Side-chain replacements in a minibinder against a DeoR-type HTH protein

Our target was an HTH deoR-type domain-containing protein from Enterobacteriaceae. Its binding site was made of helices and adjoining loops, with a mixture of nonpolar, polar and charged side chains.

The target sequence: MTKPLTMKDQVAIFVRYQPNCDIKDVAEALDMASTTAGKHLRALTDEGVLIRNHNGTQYSYTVAPGAEIPDEVLPCMEQKGDPAKILAAETKAKELESKGLWRRAATVYADMMAIACSSLEVARFAQCREKCLRQAKR

The starting minibinder, 69 residues long: VNSDLSPKEQIPAAIARFRRFERAAARNDGASPRRFKREKRILLRAVANAVRATDRELREANGDDDDAQ

Folding the sequences together gives this model.
Amino acid sequence: MTKPLTMKDQVAIFVRYQPNCDIKDVAEALDMASTTAGKHLRALTDEGVLIRNHNGTQYSYTVAPGAEIPDEVLPCMEQKGDPAKILAAETKAKELESKGLWRRAATVYADMMAIACSSLEVARFAQCREKCLRQAKR
Amino acid sequence: VNSDLSPKEQIPAAIARFRRFERAAARNDGASPRRFKREKRILLRAVANAVRATDRELREANGDDDDAQ
Repeated sequence: MTKPLTMKDQVAIFVRYQPNCDIKDVAEALDMASTTAGKHLRALTDEGVLIRNHNGTQYSYTVAPGAEIPDEVLPCMEQKGDPAKILAAETKAKELESKGLWRRAATVYADMMAIACSSLEVARFAQCREKCLRQAKR
Repeated sequence: VNSDLSPKEQIPAAIARFRRFERAAARNDGASPRRFKREKRILLRAVANAVRATDRELREANGDDDDAQ
């Protein structure tokens, strides 16, 4: 039986994504009050899921070794940072180009725009797609 | 850009909109994930429209070739 993610689960997932974060980081990323974020962080620490550290001025949190945290990706974690996926797709597109399969290569470049997180990369893939389409027209 | 290729002009315009969003977000120390997702969706919608139009255009360029599909 799969349950929806609780706010507590989301806090644990965020700390895994951004280690050594403090209460303000959690509150801002998940759009919750600092007192609510602190409550969840304390509960997770008490349960042994998180480790609280002190950097001299502020408490920070990291995930405890072997902690069970849901394998989910939060919306705030959807940024560029999957260069391996981009590299694999670009390698595939270049193989298709070398075989003269221009329309298939153009399709791969279009899919890569969905993966890219910056306008610079989107523009580069759009250029590559346009080049492939020109080759496909004879 | 002074190309007459109508279906393809939508992608450059969408990229320009996304770049403008990026500059505004950088000025404000980033953007919320919700705002980023919305702007990315607008871009991807323009890409999808251009892809569909290109496929239709390529079919029409092949003319009266019979496709039993």

All structures and binding effects here were computed, and none was tested by experiment. Each mutant was compared with the parent sequence, meaning the best design up to that point, and every replacement was in the binder.

1. For K40T with L44M, predicted binding moved downward. In the binder's second helix, K40 had hydrogen-bonded to the backbone of target A114 and A116, and both K40 and L44 had rested against A114. The mutant could not be placed reliably on the target. Threonine was probably too short for those bonds, but the two effects could not be separated.

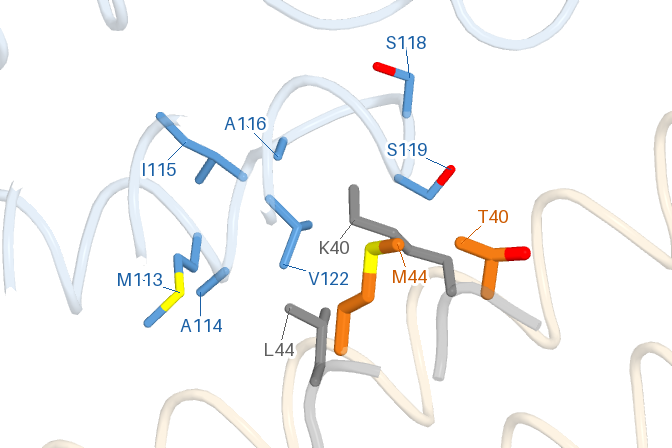
K40T and L44M near target M113, A114 and A116, with old side chains gray, new ones orange and target residues blue. Dashes in these pictures mark polar contacts in a single prediction; the text follows the consensus of the predictions, so the two can differ.

2. The K8R and K40L mutant's predicted affinity decreased. K8, in the first helix, had sat near the like charge of target K137, and arginine kept that charge. Leucine could not supply K40's hydrogen bonds, a plausible cost, although there was no dependable complex to inspect.

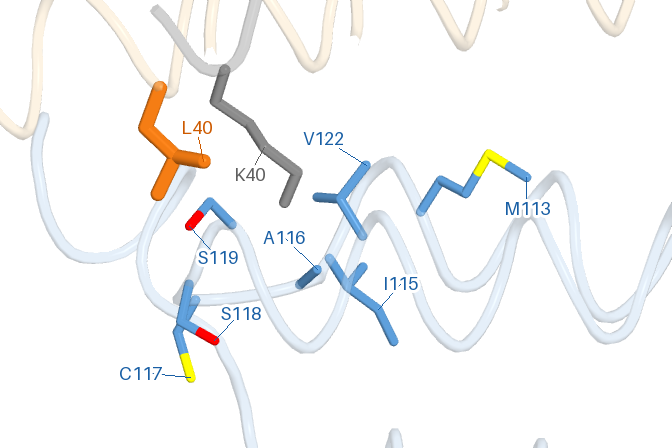
K40L near target M113, A116 and C117.

3. Carrying V47I, the binder formed a modelled interaction that roughly matched that of the parent sequence. Both side chains leaned from the second helix onto target M113. The binder shifted, but the extra methyl group brought no evident benefit and was not kept.

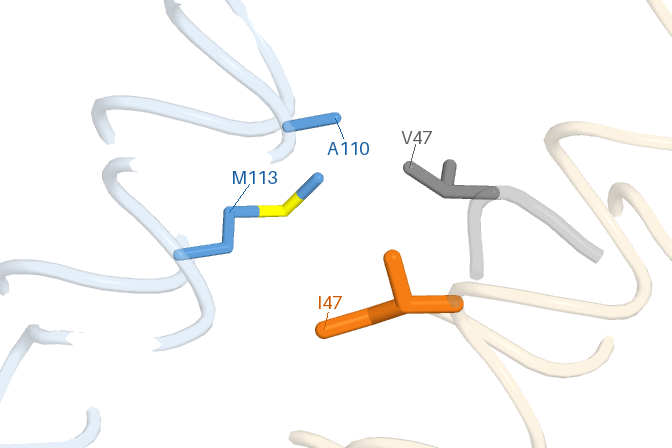
V47I beside target A110 and M113.

4. Next came E22N, and the result was a looser predicted binder. From the first helix, E22 had lain against target S118 and S119, hydrogen-bonding to both the backbone and side chain of S119. Asparagine, shorter and uncharged, presumably could not do the same, and the binding geometry became uncertain.

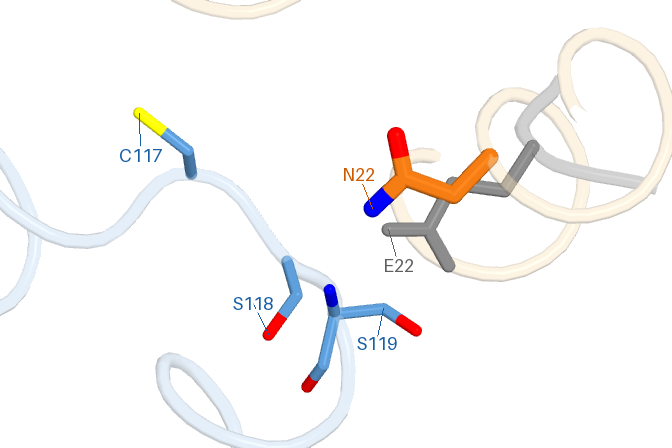
E22N, overlaid on the earlier pose, near target C117, S118 and S119.

5. K40W with L44D was unfavorable for predicted binding, and no convincing complex emerged. Both original residues had touched target A114. A bulky ring may have fitted poorly against the backbone there, or a carboxylate may have been costly beside the alanine's methyl group.

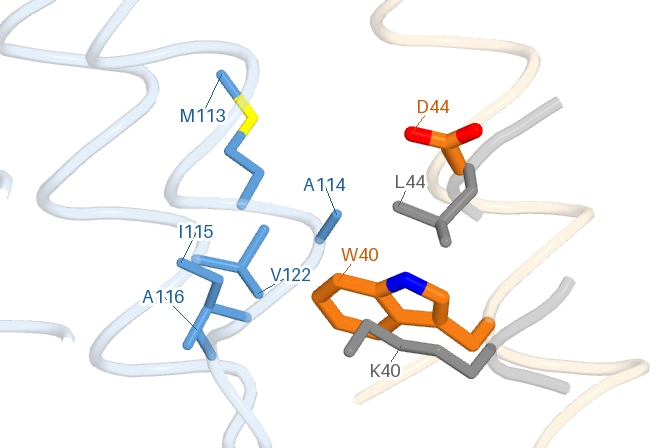
K40W and L44D, overlaid on the earlier pose, near target M113, A114 and A116.

6. The E22S form was predicted to grip the target less tightly, and its placement was unresolved. Serine offered a hydroxyl but, like asparagine, lacked glutamate's length and charge. Polarity alone apparently did not satisfy target S119.

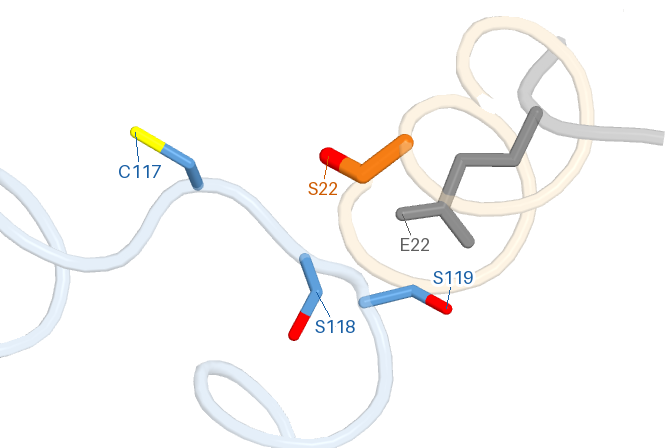
E22S, overlaid on the earlier pose, near target S118 and S119.

7. For K8R with F18Y, the computed direction of binding was downward, with no trustworthy arrangement of the partners. F18, in the first helix, had covered target S118 and S119, where an added hydroxyl may have lacked room. The arginine could also have mattered, since position 8 had been near target K137.

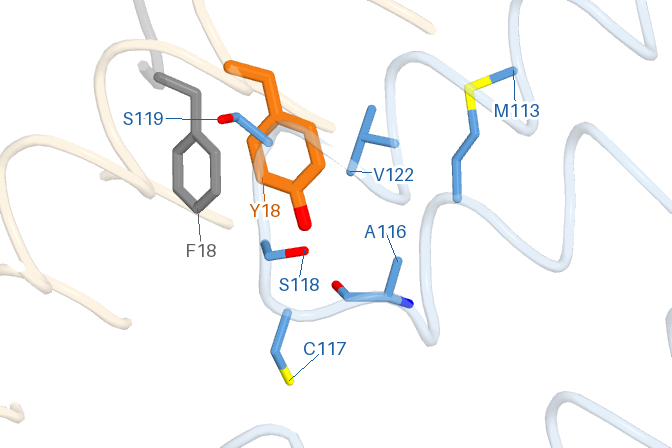
F18Y, overlaid on the earlier pose, near target S118, S119 and V122.

8. The R19G and F36Y mutant's expected affinity was maintained. R19, in the first helix, had only grazed target S119 and A123, so glycine had little contact to lose. The ring at second-helix position 36 traded target C117 for Q79. Neither replacement was carried forward.

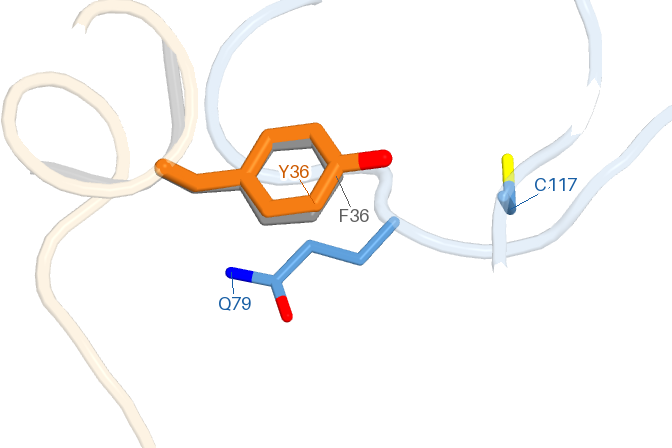
F36Y near target Q79 and C117, with the old binder overlaid on the new pose.

9. With D4H and R19G, the binder's predicted interaction was about as strong as that of the parent sequence, which stayed in place. Loop position 4 made no lasting target contact with either side chain, and G19 merely brushed target S119.

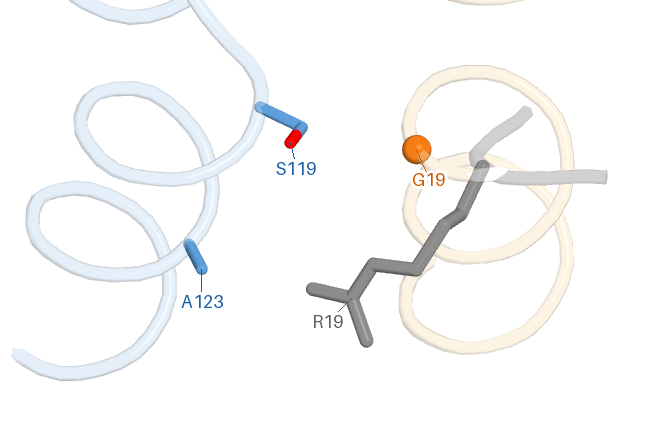
R19G near target S119 and A123.

10. The pair under evaluation was F18V with L44M, and it gave a looser binder by prediction, without a well-defined complex. Valine removed the ring that had met target S118 and S119, while methionine changed the shape that had met target A114. Either could have spoiled the fit.

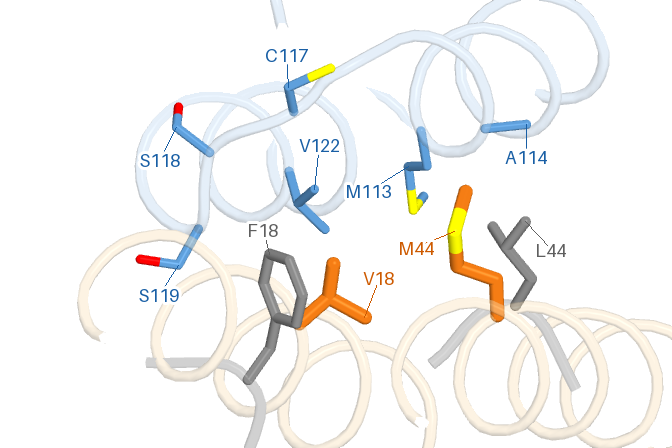
F18V and L44M, overlaid on the earlier pose, near target A114, S118 and S119.

11. K37R was favorable for modelled binding, and this mutant became the parent sequence. Neither lysine nor arginine at this second-helix position held a steady contact with the target. The binder settled differently, but the contacts did not explain the gain.

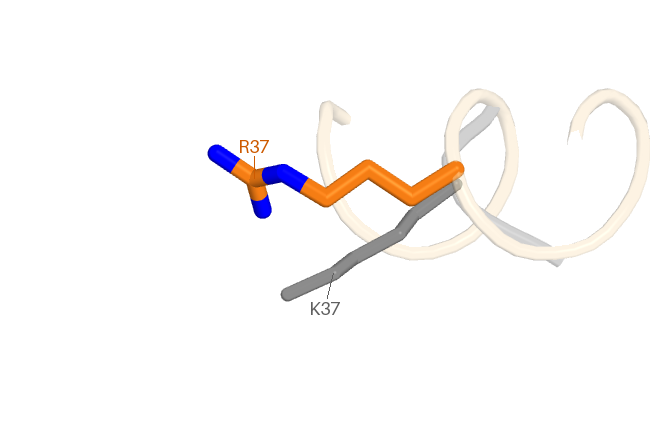
K37R, with the old binder overlaid on the new pose and no target residue close enough to draw.

12. The form with V47I and A50W was predicted to grip far more tightly, and both replacements were kept. I47 still met target M113. Nearby in the second helix, A50 had scarcely reached target R129, whereas W50 spread across M113, A126, R129 and E130. Binder V51 also gained contact with target R129, binder D55 formed a salt bridge to it, and binder L58 reached target A136, while binder F36 left target C117. The broad indole, suited to covering nonpolar groups and the carbon stems of charged residues, offered a likely explanation, since V47I had been neutral earlier. Still, A50W was never tested alone.

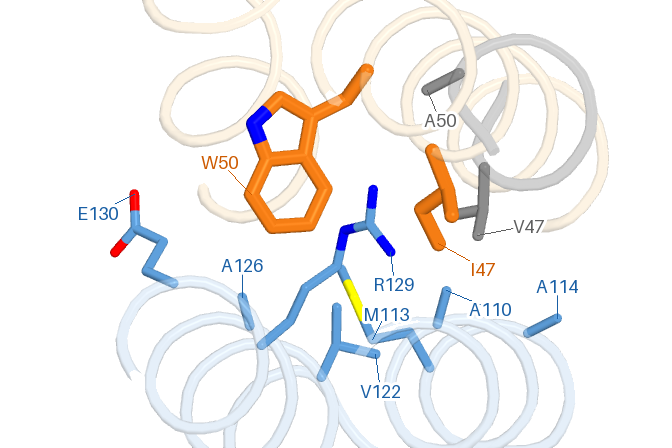
A50W and V47I near target M113, A126, R129 and E130.

13. For K40F with D65T, predicted binding went sharply downward, leaving no reliable placement. D65, in a binder loop, had only skimmed target R103, while K40 had bonded to the backbone of target A114 and A116. As before, losing those bonds was a plausible cause, though the second replacement could have contributed.

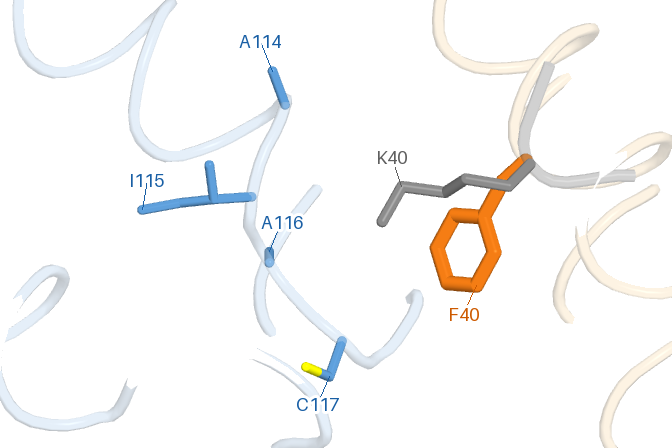
K40F, overlaid on the earlier pose, near target A114 and A116.

14. The I11L and R19G mutant's computed affinity increased, making it the parent sequence. In the first helix, leucine touched target M113 as isoleucine had, and position 19 stayed at the fringe of target S119. Binder I47 gained contact with target V122. Leucine's different branching may have improved the nonpolar fit, given that earlier pairs containing R19G were neutral, but neither replacement was isolated.

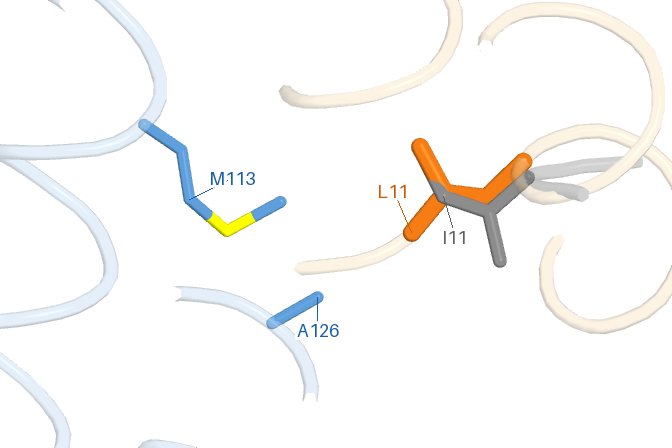
I11L near target M113 and A126, with the old binder overlaid on the new pose.

15. Carrying D55W, the binder formed a far weaker predicted interaction than the parent sequence, with no settled geometry. Tryptophan removed the second-helix carboxylate that had paired with target R129 and introduced a large ring, which may have crowded that spot.

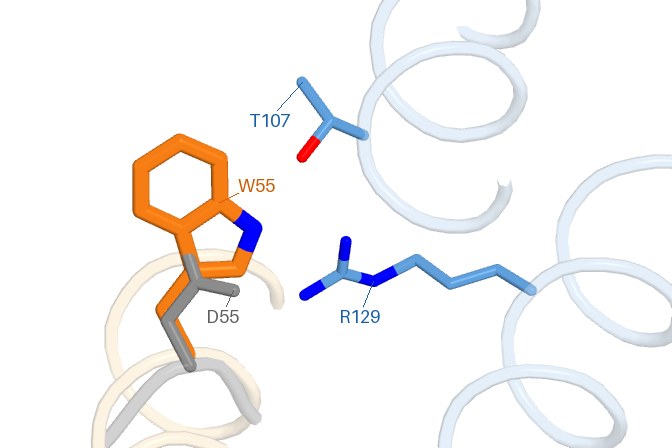
D55W, overlaid on the earlier pose, near target T107 and R129.

16. Then came F36D with D55E, predicted to bind about as tightly as the parent sequence and not retained. The binder shifted: position 36 lost target E78, L43 lost target V122, and E55 made only glancing contact with target R129. The salt bridge thus seemed dispensable here, suggesting that tryptophan's bulk or nonpolar character had been the greater problem.

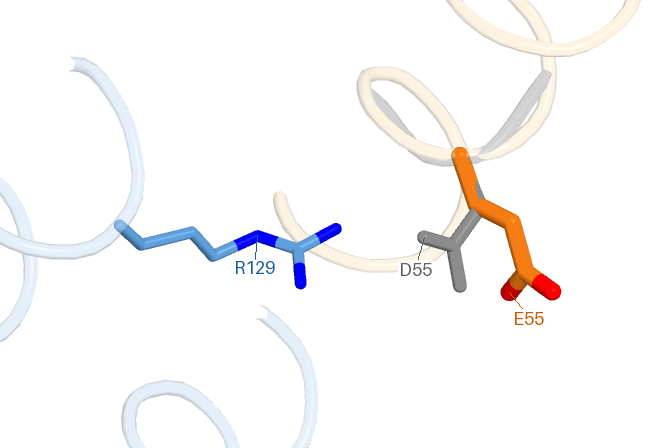
D55E near target R129, with the old binder overlaid on the new pose.

17. L43N was strongly unfavorable for predicted binding and gave no credible complex. L43, in the second helix, had rested on target V122. The preceding mutant had lost that contact harmlessly, so the cost more likely came from putting a polar amide in nonpolar surroundings, or from weakening the helix.

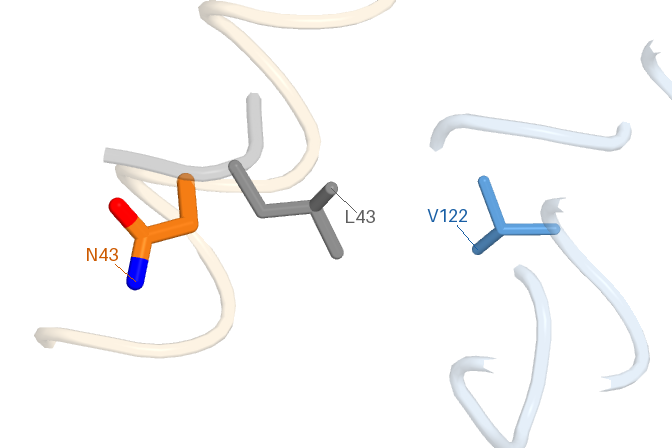
L43N, overlaid on the earlier pose, near target V122.

18. The R37L form was expected to grip about as tightly, and it was not kept. By now R37 lay against target F14 and hydrogen-bonded to target Q18. Leucine instead touched target F14, C76 and M77, perhaps exchanging a polar bond for nonpolar contact. Binder D64 gained a salt bridge with target R103, while binder F18, L43 and T54 lost target S119, V122 and L133, respectively.

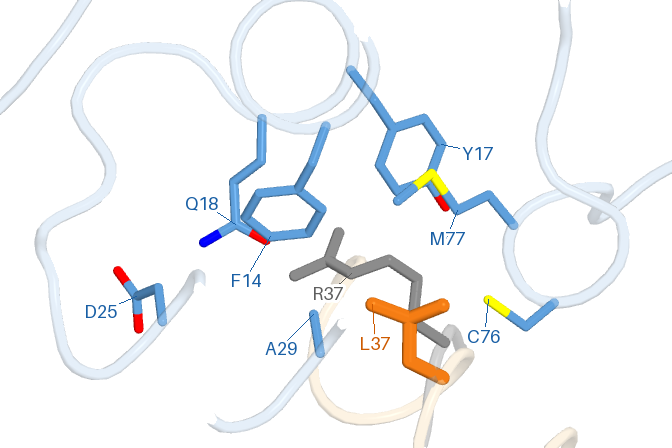
R37L near target F14, Q18, C76 and M77.

19. For F36Y alone, predicted binding showed no clear movement, and the parent sequence stood. Phenylalanine had leaned on target E78, whereas tyrosine just brushed target K80. Again binder D64 paired with target R103 and binder L43 left target V122. Position 36 appeared tolerant, as its changing partners had suggested.

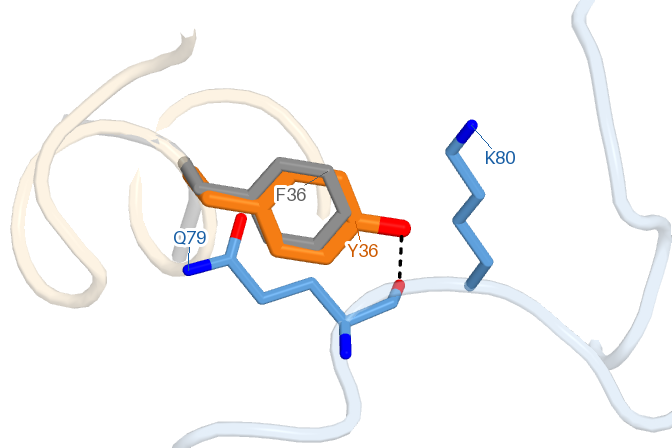
F36Y near target Q79 and K80, with the old binder overlaid on the new pose.

The best design overall was mutant 14, carrying I11L, R19G, K37R, V47I and A50W. Its predicted binding was far better than that of the start, and its interface was modelled with confidence.

Its sequence: VNSDLSPKEQLPAAIARFGRFERAAARNDGASPRRFRREKRILLRAIANWVRATDRELREANGDDDDAQ

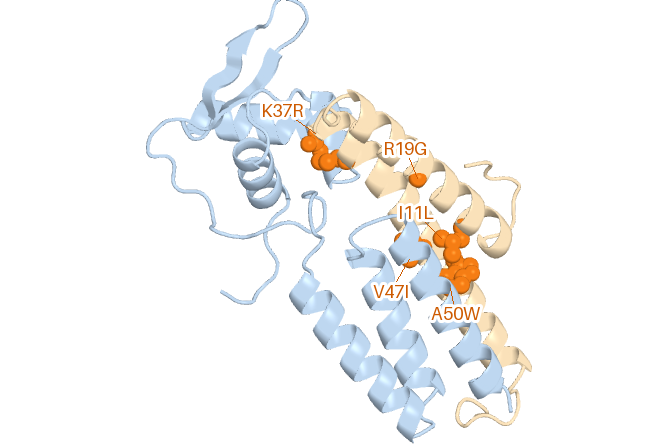
The whole final complex, with the target pale blue, the binder pale orange and side chains that differ from the start as orange spheres.

So what did this target want from a binder? The predictions favored nonpolar side chains over target M113, A114 and V122, supplied by binder L11, I15, L43, L44 and I47, together with a broad ring at 50 extending to target A126, R129 and E130. They also favored long, charged hydrogen-bonding partners: glutamate at 22 for target S119, alongside binder F18, and probably lysine at 40, although it was never replaced alone and its backbone bonds were not among the final contacts. In the final model, binder R34, R38, R41 and R45 paired with the acidic patch of target D25, E28 and D31, while binder T54 and D55 engaged target R129. Of these, only D55 was varied.

Position 36 accepted several chemistries, 37 took arginine or leucine, and 55 took either acid. The predictions argued against shortening E22, putting asparagine at 43 or tryptophan at 55 and, on the less certain evidence of paired replacements, disturbing F18, K40 or L44.